# Shaping a Minibinder Against BioD

Let's begin with a tryptophan. Its broad ring lies among nonpolar side chains and accessible backbone on our target, BioD, the ATP-dependent dethiobiotin synthetase of Xanthomonas oryzae pv. oryzae.

Here is the target: MQPPAFYVTGTDTGIGKTMGSTALLHALRARGHTAVGMKPVASGCERTPQGWRNEDALALQAASNPQPAYATLNPYALPAPLAPELAAADVGVTLSLEPITQAFAQLRAQAEVVVVEGVGGWAAPLSATLDQADLVRALQLPVVLVVGVRLGCINHARLTAAAIAADGLQCIGWIANEVDPQMERVEENIGMLRQRLAMPCWGRIPWRPDAEAAAQAQGLQLPR

And our 64-residue starting binder: MSIEEIIRENVRGYKRLLKIQVDIFDIHKENGTLTPEDEEKFDEIYLQIYAQYKRQLRALRRLQ

Here is the predicted structure of the unmutated complex.
């Protein structure tokens, strides 16, 4: 395990992994750590004068201190909003671990903590031959699970935690991200998650349409 | 990088990870949000990381 860094995964696509990752970055910084984010593979980018940019990677960069160079935090910026393998094929790229491990080493030299954000859910592959578990093993990272709190989240969280364990990796905490403002019995569902998951809750992000990650980190009751 | 340098980096890394675990735990304790279920889990995870830390320290001592 190459501490101090961890891999942030989620229960699904669209459950707010980046909200969880940026909240964690802000909380670590508030506790006096230098902390930087990394998005090794991102699919779905906008073209800018500086090149292709992914929205999640930009949010991680903005939450970082010191702020890393974009190409270092996001070595694979794939334009198409598709599964990573398909997006890579569209531009003739074969994903490999070496550029990611080199970029990770550069980030480790710049900051005390690196928060590495995954793509999609845990079982989403990176390529035909690479799973996210292969990346996490190569970097020897503990895993933090972001749970999108909505109907079905207990099933998704338990299946994801079981898959991480089956891959021989350790999930050390989870973050509740409230993604459905209309969900009933949110407190009861979070209570059931606490009882069913083997790792402790690291915090809770309440649903707010306009809240910044720093303000939501304070609502999370994460480290200052 | 030499084997000794790798082990020294691992020792520093585990030490910082243990501090982060304490920081997360302490926030919940201070805020009154620490449940008995999560307290037990924090303890279990801390001990697992601490065992890895101690393995690295022992390995380093054997090189010296």
């Amino acid at each position: 395990m190459q501490p101090p860094a961890f891999y942030v995964t989620g229960t699904d696509t669209g459950i707010g992994k980046t909200m969880g990752s940026t909240a964690l970055l802000h909380a670590l910084r508030a506790r006096g750590h230098t902390a930087v984010g990394m998005k090794p593979v991102a699919s779905g980018c906008e073209r800018t004068p500086q090149g292709w940019r992914n929205e999640d990677a930009l949010a991680l960069q903005a939450a970082s201190n010191p702020q890393p160079a974009y190409a270092t935090l996001n070595p694979y910026a794939l334009p198409a909003p598709l599964a990573p393998e398909l997006a890579a094929a569209d531009v003739g790229v074969t994903l490999s671990l070496e550029p990611i491990t080199q970029a990770f080493a550069q980030l480790r030299a710049q900051a005390e903590v690196v928060v590495v954000e995954g793509v999609g859910g845990w079982a989403a592959p990176l390529s035909a031959t690479l799973d996210q578990a292969d990346l996490v093993r190569a970097l020897q990272l503990p895993v933090v699970l972001v749970v999108g709190v909505r109907l079905g989240c207990i099933n998704h969280a338990r299946l994801t935690a079981a898959a991480i364990a089956a891959d021989g990796l350790q999930c050390i905490g989870w973050i509740a991200n409230e993604v459905d403002p209309q969900m009933e019995r949110v407190e009861e569902n979070i209570g059931m998650l606490r009882q069913r998951l083997a790792m402790p809750c690291w915090g809770r992000i309440p649903w707010r349409p306009d809240a910044e990650a720093a303000a939501q980190a304070q609502g999370l009751q994460l480290p200052r | 990088m030499s084997i000794e340098e790798i082990i020294r980096e691992n020792v520093r890394g585990y030490k910082r990870l243990l501090k982060i675990q304490v920081d997360i735990f302490d926030i919940h304790k201070e805020n009154g949000t620490l449940t008995p279920e999560d307290e037990e889990k924090f303890d279990e995870i801390y001990l697992q990381i601490y065992a890895q830390y101690k393995r690295q320290l022992r390995a380093l001592r054997r090189l010296q």

That tryptophan is the target's Trp202, and the binder approaches it with two helices. Every structure and binding change you will hear about is computed, not measured in the lab.

## Round 1

Should the binder carry phenylalanine in place of Arg16, valine in place of Ile27, tyrosine in place of Asp38 and leucine in place of Ile45, its predicted affinity will fall sharply. No reliable complex emerges.

Originally, Arg16 and Ile27 on the first helix meet the target's Glu112 and Arg31; Asp38 and Ile45 on the second meet its Arg194 and Ile172. The aromatics remove two salt bridges, a plausible cause, though no swap is isolated.

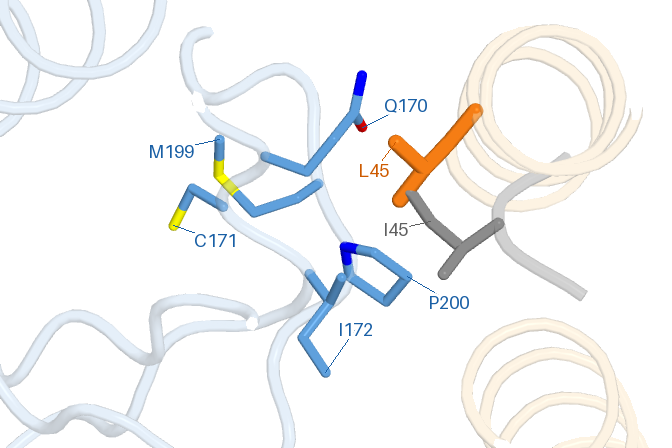
Leucine in place of Ile45 near the target's Ile172 and Pro200, with the old side chain gray, the new orange and target residues blue. Here and below, any dashes link polar atoms that lie close in one sampled model; the text counts only contacts that most of the models share.

## Round 2

Next we model leucine in place of Gly13, glutamate in place of Gln21 and isoleucine in place of Glu30, all on the first helix, and they appear to impair binding severely.

Gly13 only grazes the target's Pro3 and Pro4, Gln21 brushes its Ile172 and Trp202, and Glu30 has no lasting partner. With no trustworthy new pose, we can only suspect crowding by leucine, or a charge beside nonpolar surface.

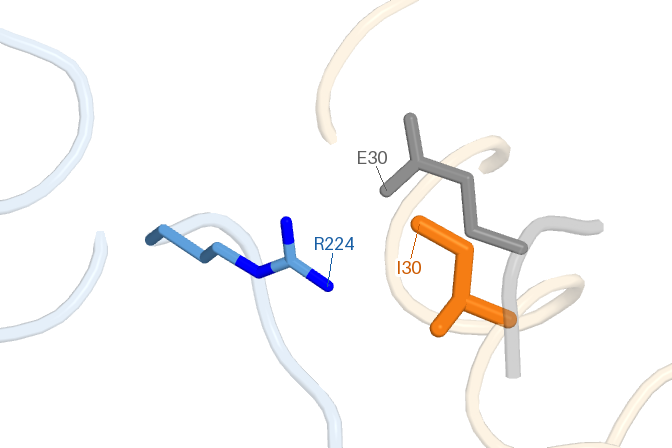
Isoleucine in place of Glu30, overlaid on the earlier pose near the target's Arg224.

## Round 3

If we put leucine in place of Gly13, glutamate in place of Arg16 and leucine in place of His28, binding is likely to be far poorer.

The pose becomes uncertain. Glutamate would face a like charge in the target's Glu112, and leucine cannot replace His28's side-chain hydrogen bonding to the backbone of the target's Cys201 and Trp202. Either could matter, as could crowding at position 13.

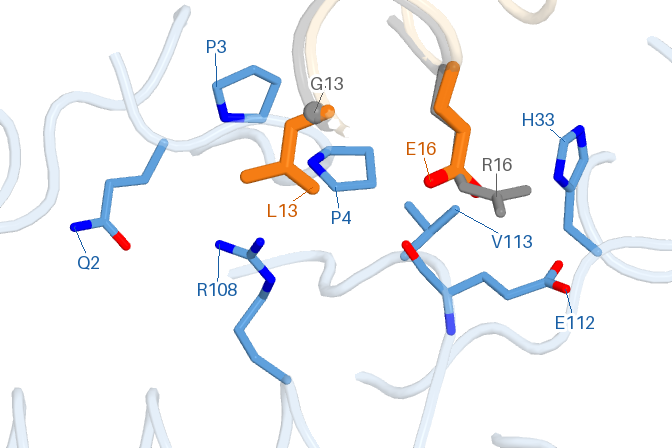
Glutamate in place of Arg16 and leucine in place of Gly13, overlaid on the earlier pose near the target's Pro4 and Glu112.

## Round 4

With histidine in place of Ile24, predicted binding worsens drastically.

This first-helix isoleucine rests against the target's Trp202, and changing it alone leaves no dependable pose. A flat, polar ring is presumably a poor substitute for a branched hydrocarbon here.

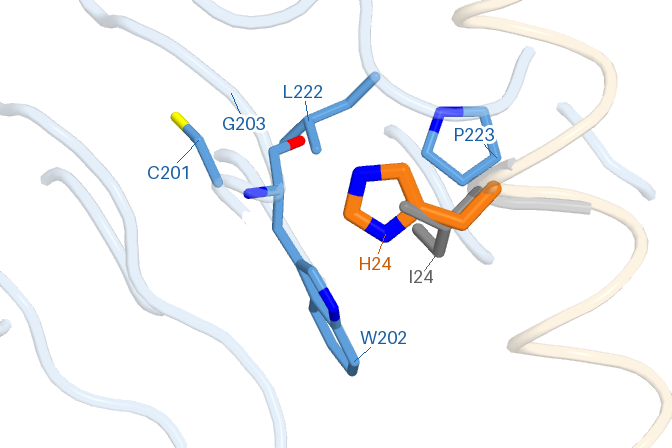
Histidine in place of Ile24, overlaid on the earlier pose beside the target's Trp202.

## Round 5

As a result of glutamate in place of Ile3, tryptophan in place of Leu17 and methionine in place of Gln21, computed affinity increases. All three first-helix swaps go forward as the current lead.

Position 3 stays clear of the target. Leu17 packs only against the target's Pro142, while tryptophan also reaches Pro3, Pro4, Ala5, Phe6 and Ile172. Methionine settles onto the target's Trp202, which glutamine merely skims. Broader nonpolar packing seems to outweigh lost salt bridges from the binder's Arg16 and Asp23, and a lost His28 hydrogen bond.

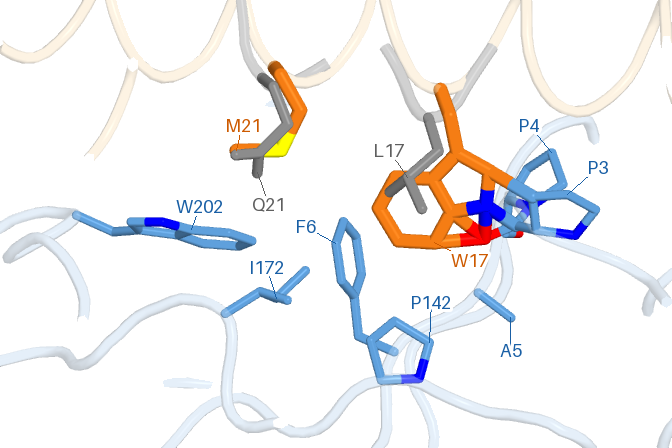
Tryptophan in place of Leu17 and methionine in place of Gln21, with the target's Phe6, Pro142, Ile172 and Trp202.

## Round 6

Should the binder take valine in place of Ile27, glutamine in place of Asn31 and alanine in place of Phe42, its predicted affinity will hold about steady. The current lead stays.

Valine loses the target's Ala27 but keeps Arg31, and position 31 gives up a faint touch on the target's Gln221. On the second helix, alanine keeps the target's Pro200 but loses Trp202, which the binder's Phe25 now meets, perhaps compensating.

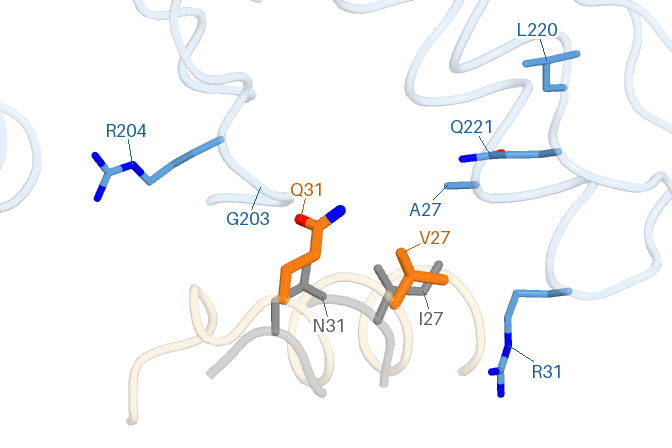
Valine in place of Ile27 and glutamine in place of Asn31, near the target's Ala27, Arg31 and Gln221.

## Round 7

Here we model lysine in place of Gln48, and it appears to leave binding essentially unaffected. We keep glutamine.

Its hydrogen bond from the second helix to the target's Gln170 fades to a glancing contact, while the binder's Asp23 and Asp26 gain salt bridges to the target's Arg31. The bond may be dispensable, or its loss offset.

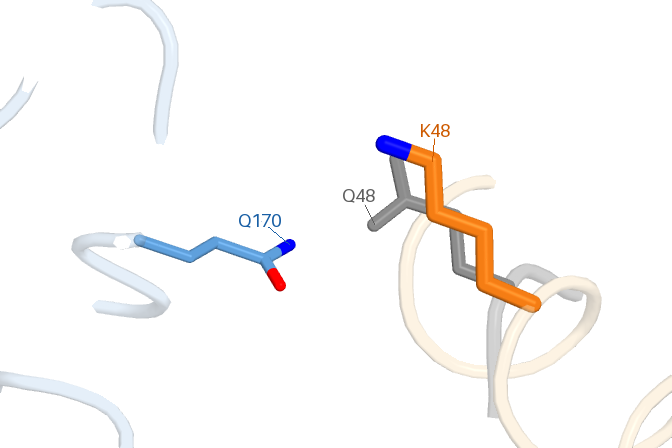
Lysine in place of Gln48 beside the target's Gln170.

## Round 8

If we use arginine in place of Asn10, methionine in place of Ile24 and phenylalanine in place of Lys41, binding is likely to be much poorer.

No credible pose remains. Asn10 has no steady partner, but Ile24 sits on the target's Trp202, and Lys41, on the second helix, hydrogen-bonds to the backbone of the target's Arg194 and Leu197. Phenylalanine cannot make those bonds, although methionine may share the blame.

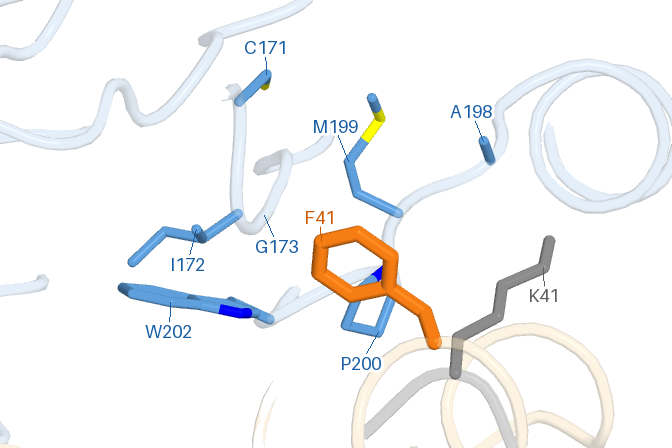
Phenylalanine in place of Lys41, overlaid on the earlier pose near the target's Ala198, Met199 and Pro200.

## Round 9

With phenylalanine in place of both Asn10 and Trp17, and tyrosine in place of Met21, modeled binding worsens.

Phe10 just brushes the target's Gln2. Phe17 covers much the same patch as tryptophan, trading the target's Ala5 for Met1, and Tyr21 still meets its Trp202. These contacts don't explain the decline.

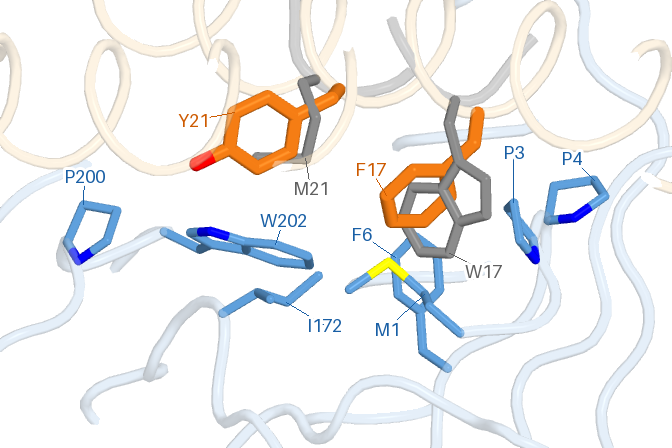
Phenylalanine in place of Trp17 and tyrosine in place of Met21, with the target's Phe6, Ile172 and Trp202.

## Round 10

As a result of phenylalanine in place of Asn10, leucine in place of both Gly13 and Trp17, and tyrosine in place of Met21, expected affinity decreases steeply.

The complex cannot be placed reliably. Compared with the previous round, we lose the ring at 17 and add bulk at 13, both beside the target's Pro3 and Pro4. Leucine at 13 has accompanied a collapse each time, though always with other swaps.

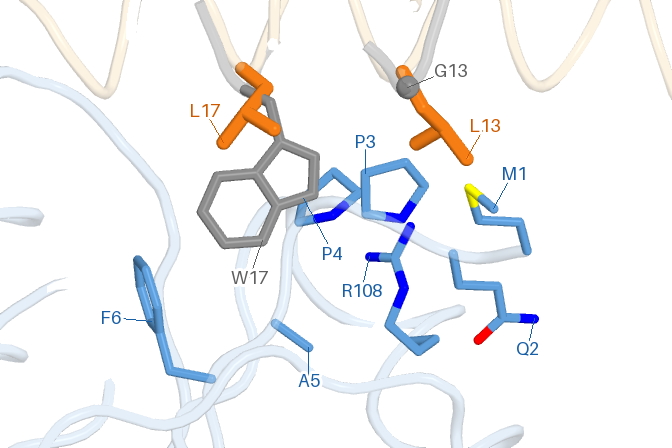
Leucine in place of Trp17 and Gly13, overlaid on the earlier pose near the target's Pro3, Pro4 and Phe6.

## Round 11

Should the binder carry tyrosine in place of Trp17, its predicted affinity will hold roughly steady. Tryptophan stays.

Tyrosine gives up the target's Pro4 and Ala5, gains Met1, and retains Pro3, Phe6, Pro142 and Ile172. Apparently another large aromatic can cover this patch.

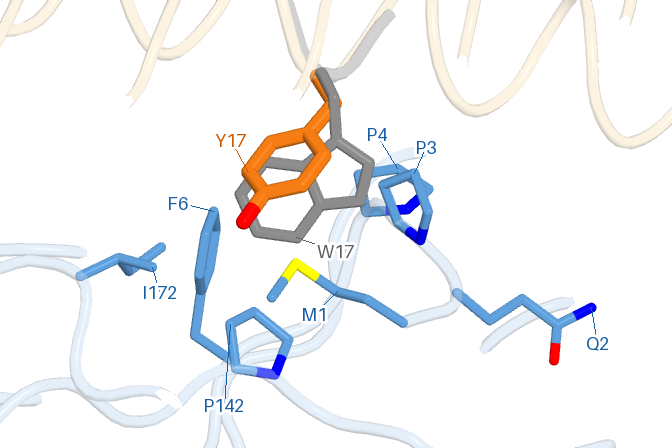
Tyrosine in place of Trp17 among the target's Met1, Phe6, Pro142 and Ile172.

## Round 12

Now we model alanine in place of Glu37, glutamine in place of Asp38 and threonine in place of Lys41, and they appear to impair binding greatly.

No convincing pose survives this second-helix trio. Glu37 hardly engages the target, but Asp38 pairs with its Arg194 and hydrogen-bonds to its Cys201 backbone. Glutamine lacks that charge, and threonine is probably too short for Lys41's backbone bonds.

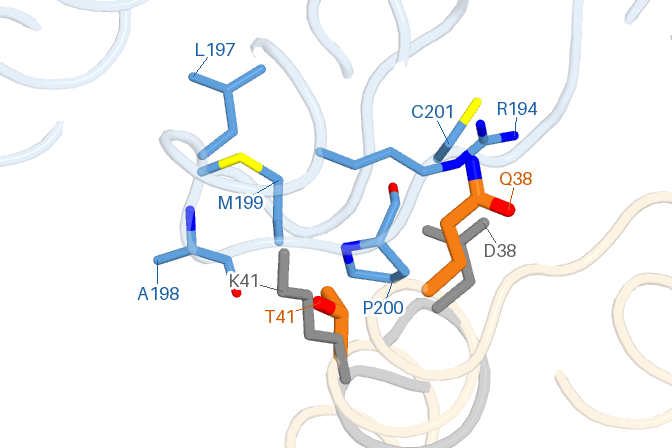
Glutamine in place of Asp38 and threonine in place of Lys41, overlaid on the earlier pose near the target's Arg194, Leu197 and Cys201.

## Round 13

If we put asparagine in place of His28, binding is likely to be better. This becomes the current lead.

The hydrogen bond from this first-helix position moves from the backbone of the target's Cys201 to that of Trp202. Elsewhere, the binder's Asn10 bonds to the target's Met1 backbone, and Asp23 regains its salt bridge. The compact amide may let the helix seat more comfortably.

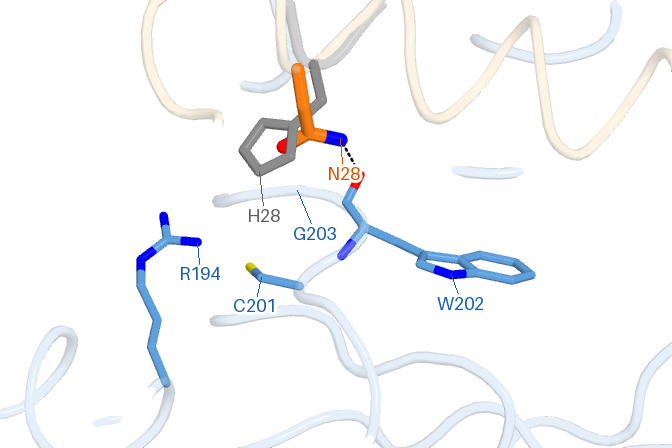
Asparagine in place of His28 beside the target's Cys201 and Trp202.

## Round 14

With valine in place of Ile7, lysine in place of Arg8, phenylalanine in place of Tyr14 and glutamate in place of Lys29, predicted binding improves. All four join the current lead.

Of these first-helix positions, only 14 touches the target, packing against its Met1 with either ring. The binder's Lys19 gains a hydrogen bond to the target's Arg31 backbone, while Asp23 loses its salt bridge. The contacts leave the gain largely unexplained.

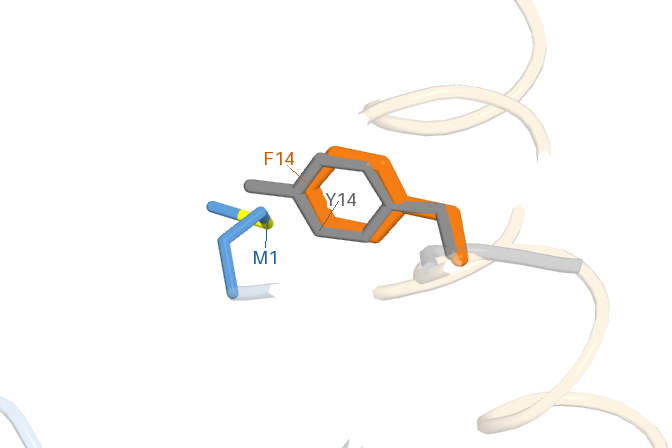
Phenylalanine in place of Tyr14 against the target's Met1.

## Round 15

As a result of leucine in place of Trp17, computed affinity decreases. We keep tryptophan.

Leucine retains the target's Phe6 but loses Pro4, Ala5, Pro142 and Ile172. Because this swap stands alone, it supports the idea that the patch rewards a broad ring.

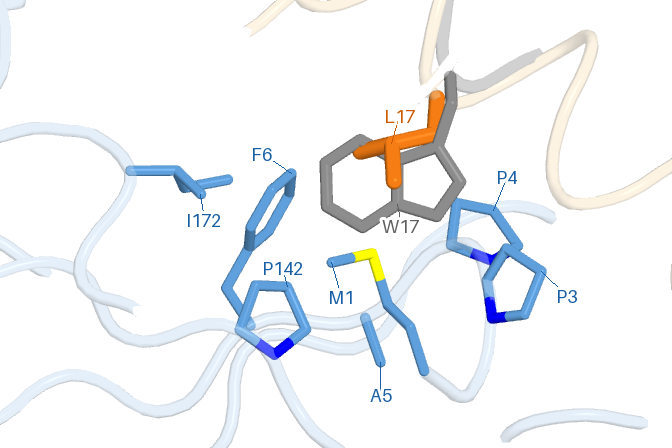
Leucine in place of Trp17, with the target's Pro4, Phe6, Pro142 and Ile172.

## What this target wants

The best design combines rounds 5, 13 and 14. It has a confidently modeled interface and is predicted to bind far better than the start.

Here is its sequence: MSEEEIVKENVRGFKRWLKIMVDIFDINEENGTLTPEDEEKFDEIYLQIYAQYKRQLRALRRLQ

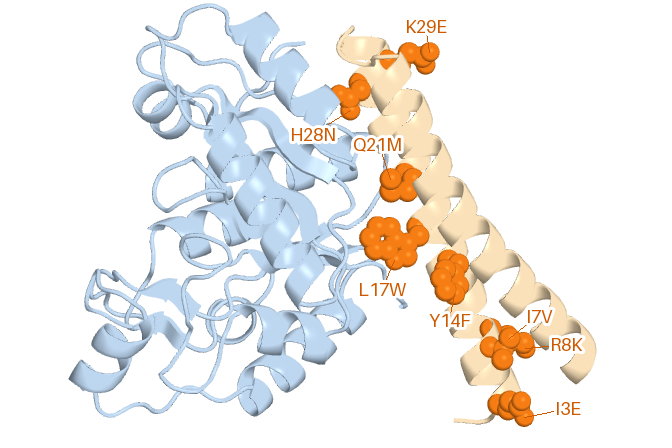
The final complex, target pale blue and binder pale orange, with side chains that differ from the start as orange spheres.

On the binder's first helix, the predictions favor tryptophan or tyrosine at 17, spanning the target's Phe6, Pro142 and Ile172. Around the target's Trp202, they favor isoleucine at 24, asparagine at 28 for the backbone bond and, less certainly, methionine at 21.

On the second helix, they favor keeping Asp38 opposite the target's Arg194 and Lys41 within reach of the neighboring backbone, though neither is tested alone. Positions 27, 42 and 48 look more forgiving, and salt bridges to the target's Arg31 come and go without tracking the outcome.

Finally, the predictions argue against histidine at 24 and leucine at 17, and, more tentatively, against bulk at 13 or removing the positive charge at 16.